Engineer: What surface of the target does this nanobody cover?

Target, a DUF4242 domain-containing protein from a Chloroflexota bacterium: MNYYLAEMKLRVDAGSDLSWIRQVLDAACRRVDGASPGLKILSAVHIPDDGRLSCIVTAAGREDVQRLFDIALLPSARVLEVVDV

Starting nanobody: DVQLVESGGGLVHPGGSLRLSCAASGRTSSIQAMGWFRQAPGKDREFVAAILWTIDFTYYADSVQGRFTISRDNDKNSVYLQMNSLKPEDTAVYYCAAKVSRGLFSPSGDYDYWGRGTQVTVSS

Analyst: It covers a largely hydrophobic patch of helices and adjoining loops, edged with charged residues. Every structure and binding verdict here comes from computation, not measurement. Numbering is sequential along each chain, without an antibody scheme.

The binder's Gln32 in CDR1 and Leu52 in CDR2 rest on target Leu73. Ile55 and Phe57 in CDR2 lie along the target helix between Gln23 and Arg31, while CDR3 reaches target Leu10, Trp20 and Pro75. Each mutant is compared with the parent sequence, the best design so far.

Engineer: What do Thr54Ser, Tyr59Arg and Leu104Gln do together?

Analyst: This mutant is a better predicted binder and becomes the parent sequence. In CDR2, Arg59 turns a hydrogen bond with target Asp17 into a salt bridge and adds hydrogen bonds to target Ser19 and Gln23. In CDR3, Gln104 bonds to the backbone of target Arg11, which a leucine side chain cannot do. Ser54 keeps threonine's bonds to target Arg31 and Ile71. The new polar contacts may help, but no replacement can be credited alone.

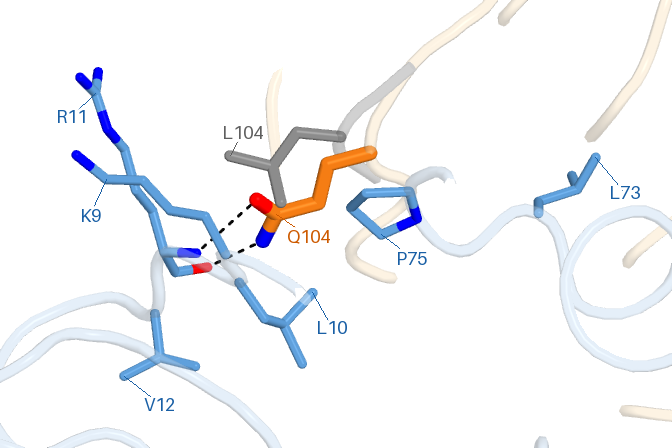
Leu104Gln near target Leu10, Arg11 and Pro75, with the old side chain gray, the new one orange and target residues blue. In every panel, a dashed line is a polar contact in that particular model; the text goes by what most predictions agree on, which may be fewer bonds.

Engineer: How about Arg59Tyr, Gln104Asp and Pro107Met?

Analyst: They are expected to hurt, so the parent sequence stays. They alter the binder's partners for target Asp17, Arg11 and Trp20, but the mutant cannot be placed reliably on the target, so its contacts are unknown.

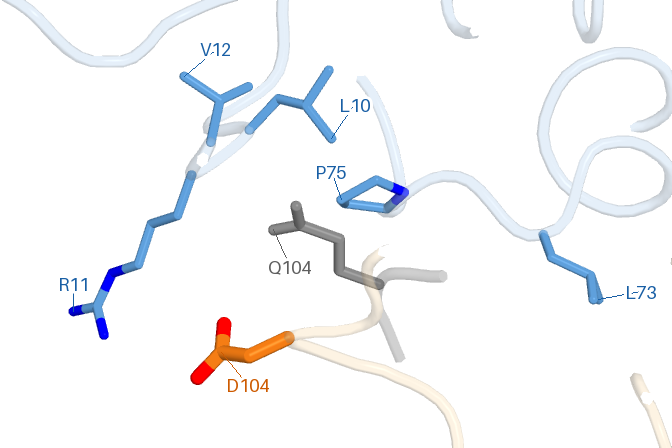
Gln104Asp laid onto the parent's pose, near target Leu10, Arg11 and Pro75.

Engineer: And Leu52Phe?

Analyst: Predicted binding is about the same, and leucine stays. The larger ring keeps target Leu73 and reaches target Val24, while binder Arg59 loses its bonds to target Ser19 and Gln23. Gain and loss may cancel.

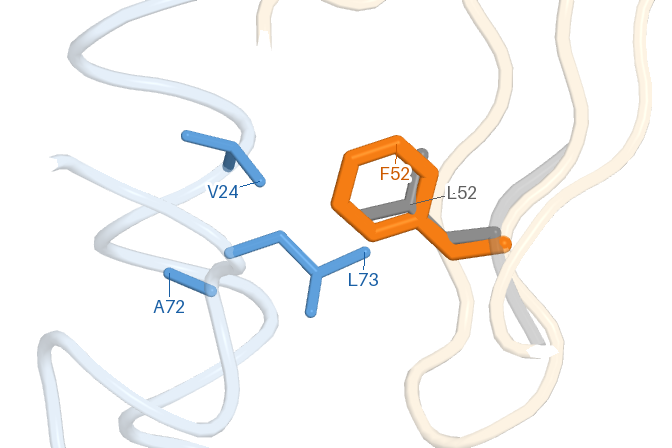
Leu52Phe beside target Val24, Ala72 and Leu73.

Engineer: What comes of Lys99Tyr with Asp110Glu?

Analyst: The mutant is expected to be a stronger binder, and both replacements carry forward. Neither CDR3 position has a steady target contact before or after, so the contacts do not explain the gain.

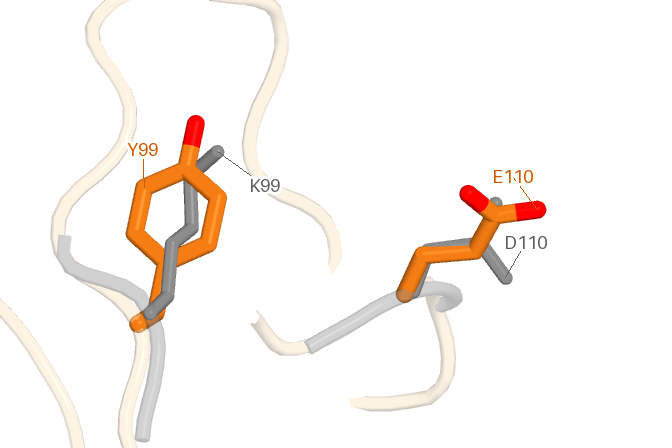
Lys99Tyr and Asp110Glu, with no target residue close enough to draw.

Engineer: What about Leu52Phe, Asp56Gln and Pro107Ile?

Analyst: That is a far poorer predicted binder, and it is dropped. In the parent sequence, Asp56 only grazes target Ala27 and Arg30, and Pro107 rests on target Trp20. The mutant has no dependable pose. Since Leu52Phe alone changes little in the earlier parent, suspicion falls on the other replacements or the combination.

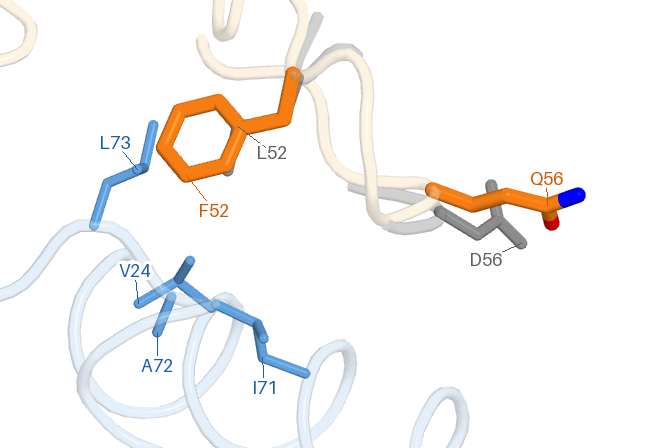
Leu52Phe and Asp56Gln with target Val24, Ile71 and Leu73.

Engineer: How does Gln32Phe fare?

Analyst: It is expected to hurt badly, so glutamine stays. Gln32 lies against target Leu73, and with phenylalanine no trustworthy arrangement emerges. A ring might seem to suit a leucine neighbour, but this CDR1 site may lack the room.

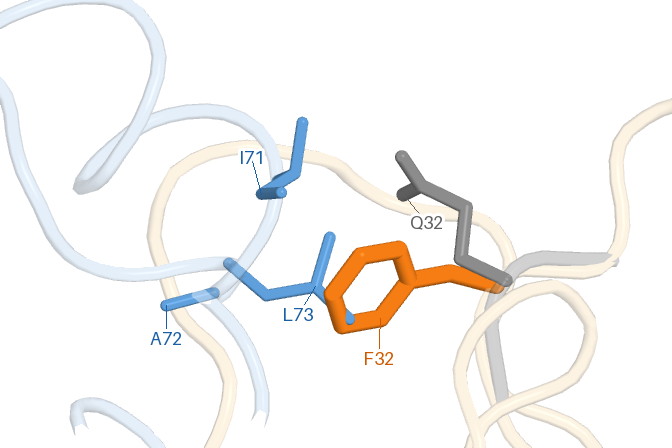
Gln32Phe laid onto the parent's pose, near target Ile71, Ala72 and Leu73.

Engineer: What happens with Ser54Thr, Gln104Tyr and Glu110Asp?

Analyst: The result is a poorer predicted binder and is set aside. Tyr104 keeps target Pro75 but gives up target Leu10 and Arg11, including the backbone bond. Thr54 trades a bond to target Arg31 for contact with target Ile71, and position 110 still has no steady partner. Binder Arg59 also loses hydrogen bonds, and binder Ser106 leaves target Trp20, so the cost may be shared.

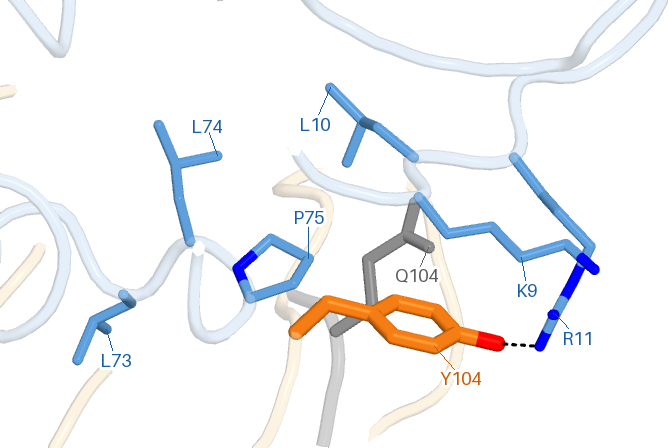
Gln104Tyr near target Leu10, Arg11 and Pro75.

Engineer: And Trp53Phe?

Analyst: This replacement is expected to help, and it joins the parent sequence. Neither ring steadily touches the target, but binder Ser54 now sits against target Ile71, and binder Asp56 forms a salt bridge with target Arg31. The smaller ring may let CDR2 settle more closely.

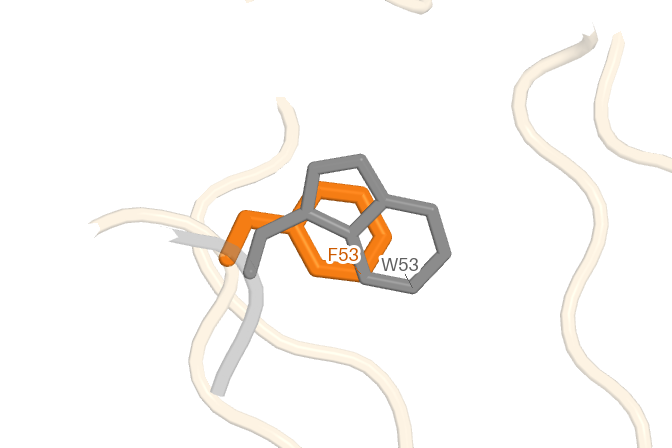
Trp53Phe, with no target residue near enough to show.

Engineer: What does Arg59Tyr do alone?

Analyst: It leaves predicted binding essentially level, and arginine remains. Tyrosine gives up the salt bridge but hydrogen-bonds to target Asp17 and lies against target Trp20 and Gln23. A positive charge therefore seems optional here.

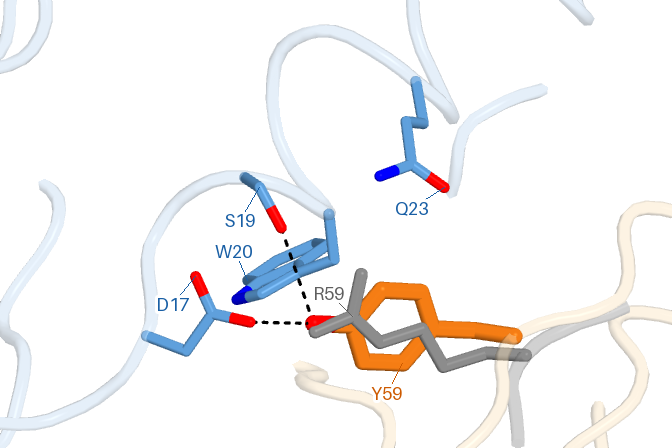
Arg59Tyr among target Asp17, Ser19, Trp20 and Gln23.

Engineer: What about Phe105Leu in CDR3?

Analyst: This mutant is expected to be a much weaker binder, so phenylalanine stays. Both side chains touch target Leu73, and the mutant even adds a backbone hydrogen bond there. In CDR2, however, Ser54 loses packing with target Ile71, Ile55 leaves target Ala27, and Arg59 loses its salt bridge. The ring may position the wider interface.

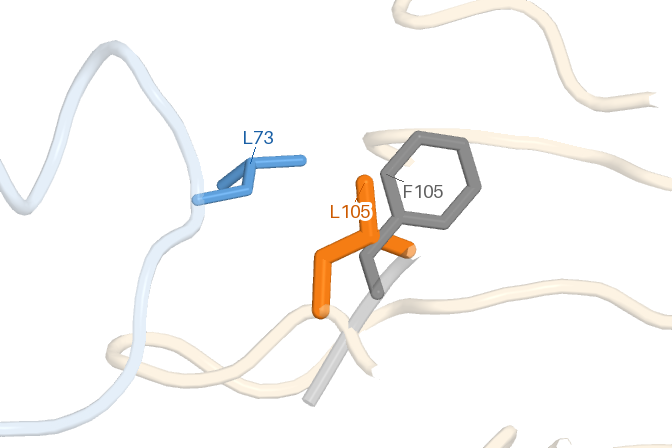
Phe105Leu beside target Leu73.

Engineer: And Ser101Gly?

Analyst: It gives a better predicted binder, the new parent sequence. This CDR3 position has no steady target contact either way, but binder Ile55 gains a backbone hydrogen bond to target Arg31, and binder Tyr99 meets target Leu73. Glycine's backbone freedom may allow a better loop shape.

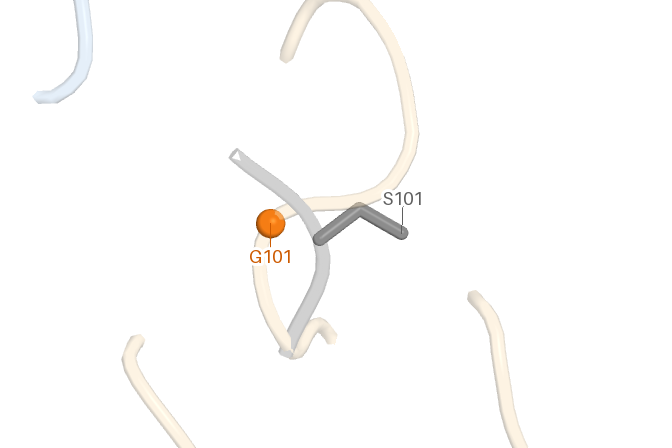
Ser101Gly, with no target residue within drawing range.

Engineer: How do Ser54Leu and Tyr99Ile fare?

Analyst: They are expected to hurt greatly, and neither is kept. Ile99 still touches target Leu73. Leu54 presses against target Arg31 and Ile71 without serine's hydrogen bonds, and binder Ile55 and Asp56 lose their polar links to that arginine. Despite new contacts elsewhere, bulk at 54 may disrupt this network, though its effect is not isolated.

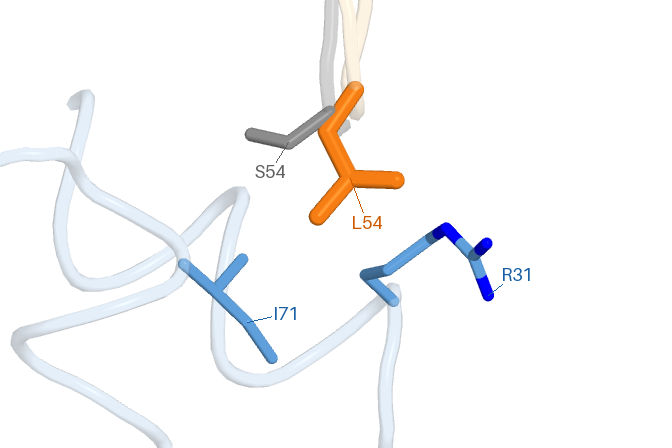
Ser54Leu beside target Arg31 and Ile71.

Engineer: What follows from Ala33Ile with Ser108Thr?

Analyst: A much poorer predicted binder, which is discarded. In CDR1, Ile33 leans on target Leu73, which alanine only brushes, while position 108 has no steady contact either way. Binder Tyr99 loses that leucine, and binder Ser54 and Ser106 lose packing with target Ile71 and Trp20 respectively. Crowding is a possible cause.

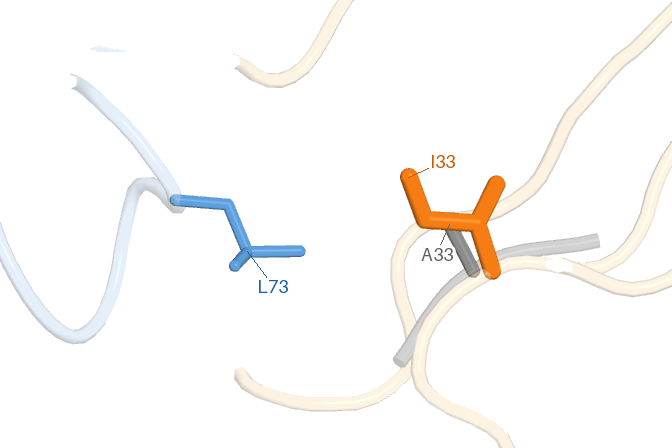
Ala33Ile next to target Leu73.

Engineer: What about Ser54Asp, Phe57Leu and Phe105Leu?

Analyst: The mutant is expected to be a far weaker binder, and the parent sequence stands. Asp54 loses target Ile71, Leu57 no longer reaches target Ala27, and Leu105 merely skims target Trp20 and Leu73. The salt bridges to target Arg31 and Asp17 also disappear. Phe105Leu is already costly alone, so the others' share is unclear.

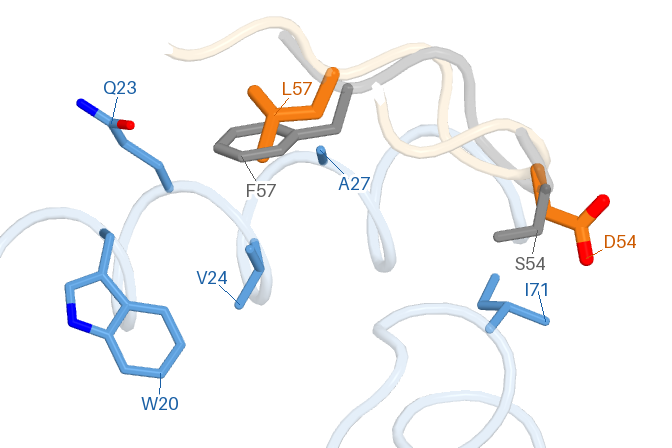
Phe57Leu and Ser54Asp with target Gln23, Val24, Ala27 and Ile71.

Engineer: And Arg59Ile with Pro107Lys?

Analyst: This pair is expected to hurt severely and is not retained. Both positions still touch target Trp20, but isoleucine cannot make arginine's polar contacts with target Asp17, Ser19 and Gln23. A new bond from binder Ser108 to target Asp13 apparently fails to compensate. Losing proline's rigidity may also matter.

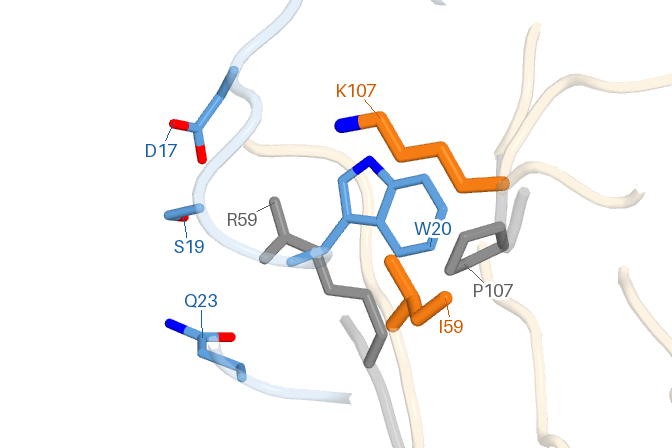
Arg59Ile and Pro107Lys near target Asp17, Ser19, Trp20 and Gln23.

Engineer: What does Ile55Asp do?

Analyst: It makes a far poorer predicted binder, so isoleucine stays. Ile55 nestles among target Ala27, Ala28, Arg31 and Ile71, whereas the mutant has no reliable placement. Burying a carboxylate in that mostly nonpolar site is probably costly, even beside an arginine.

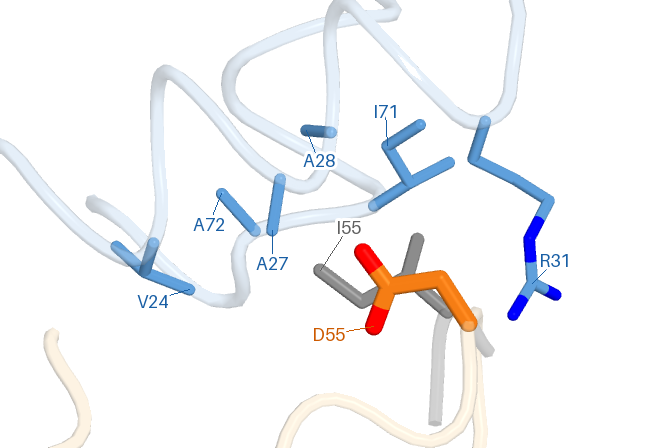
Ile55Asp laid onto the parent's pose, among target Ala27, Ala28, Arg31 and Ile71.

Engineer: How about Phe57Tyr?

Analyst: Predicted binding hardly changes, and phenylalanine stays. Tyrosine adds a hydrogen bond to target Gln23 and keeps target Val24 but loses target Ala27. Binder Ile55 gains contact with that valine and loses its backbone bond to target Arg31. It looks like an even trade.

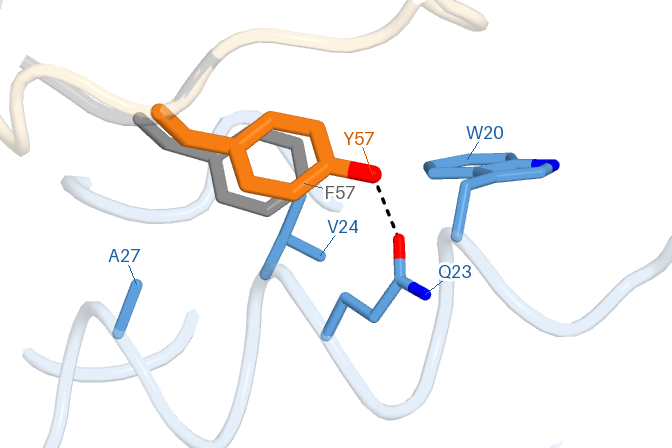
Phe57Tyr beside target Trp20, Gln23, Val24 and Ala27.

Engineer: Which design comes out best overall?

Analyst: The one carrying Trp53Phe, Thr54Ser, Tyr59Arg, Lys99Tyr, Ser101Gly, Leu104Gln and Asp110Glu. It is expected to be a much stronger binder than the start, and its interface is modelled with confidence.

Final nanobody: DVQLVESGGGLVHPGGSLRLSCAASGRTSSIQAMGWFRQAPGKDREFVAAILFSIDFTRYADSVQGRFTISRDNDKNSVYLQMNSLKPEDTAVYYCAAYVGRGQFSPSGEYDYWGRGTQVTVSS

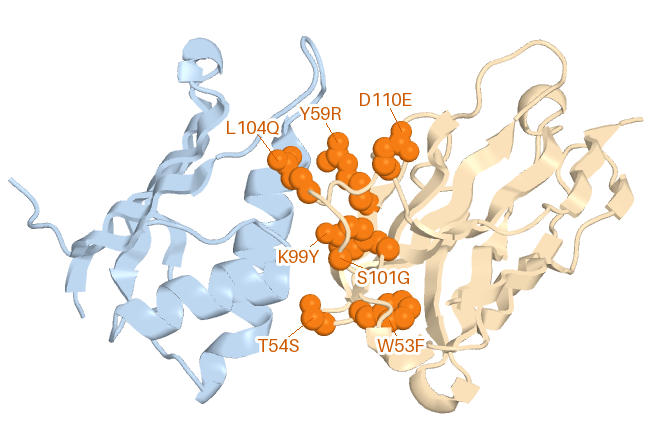
The whole final complex, with the target pale blue, the binder pale orange and side chains that differ from the start as orange spheres.

Engineer: So what does this target want from a binder?

Analyst: The predictions favor a snug hydrophobic centre. Binder Ile55 and an aromatic ring at 57, either phenylalanine or tyrosine, cover the target helix. Binder Gln32, Leu52, Tyr99 and Phe105 surround target Leu73, while binder Ser106 and Pro107 rest on target Trp20.

Around that centre, they favor polar partners: a small serine at 54 for target Arg31 and Ile71, aspartate at 56 for the same arginine, and glutamine at 104 for the backbone of target Arg11. Those preferences rest on contacts and combined replacements. At binder position 59, either arginine or tyrosine serves, each bonding to target Asp17 while touching target Trp20. Binder Phe53 and Gly101 are favored without steady contact, probably through loop shape.

The predictions argue most directly against aspartate at binder position 55, phenylalanine at 32 and leucine at 105. With less certainty, since the replacements come in groups, they also disfavor added bulk at 33 or 54, a purely aliphatic side chain at 59 and the loss of proline at 107.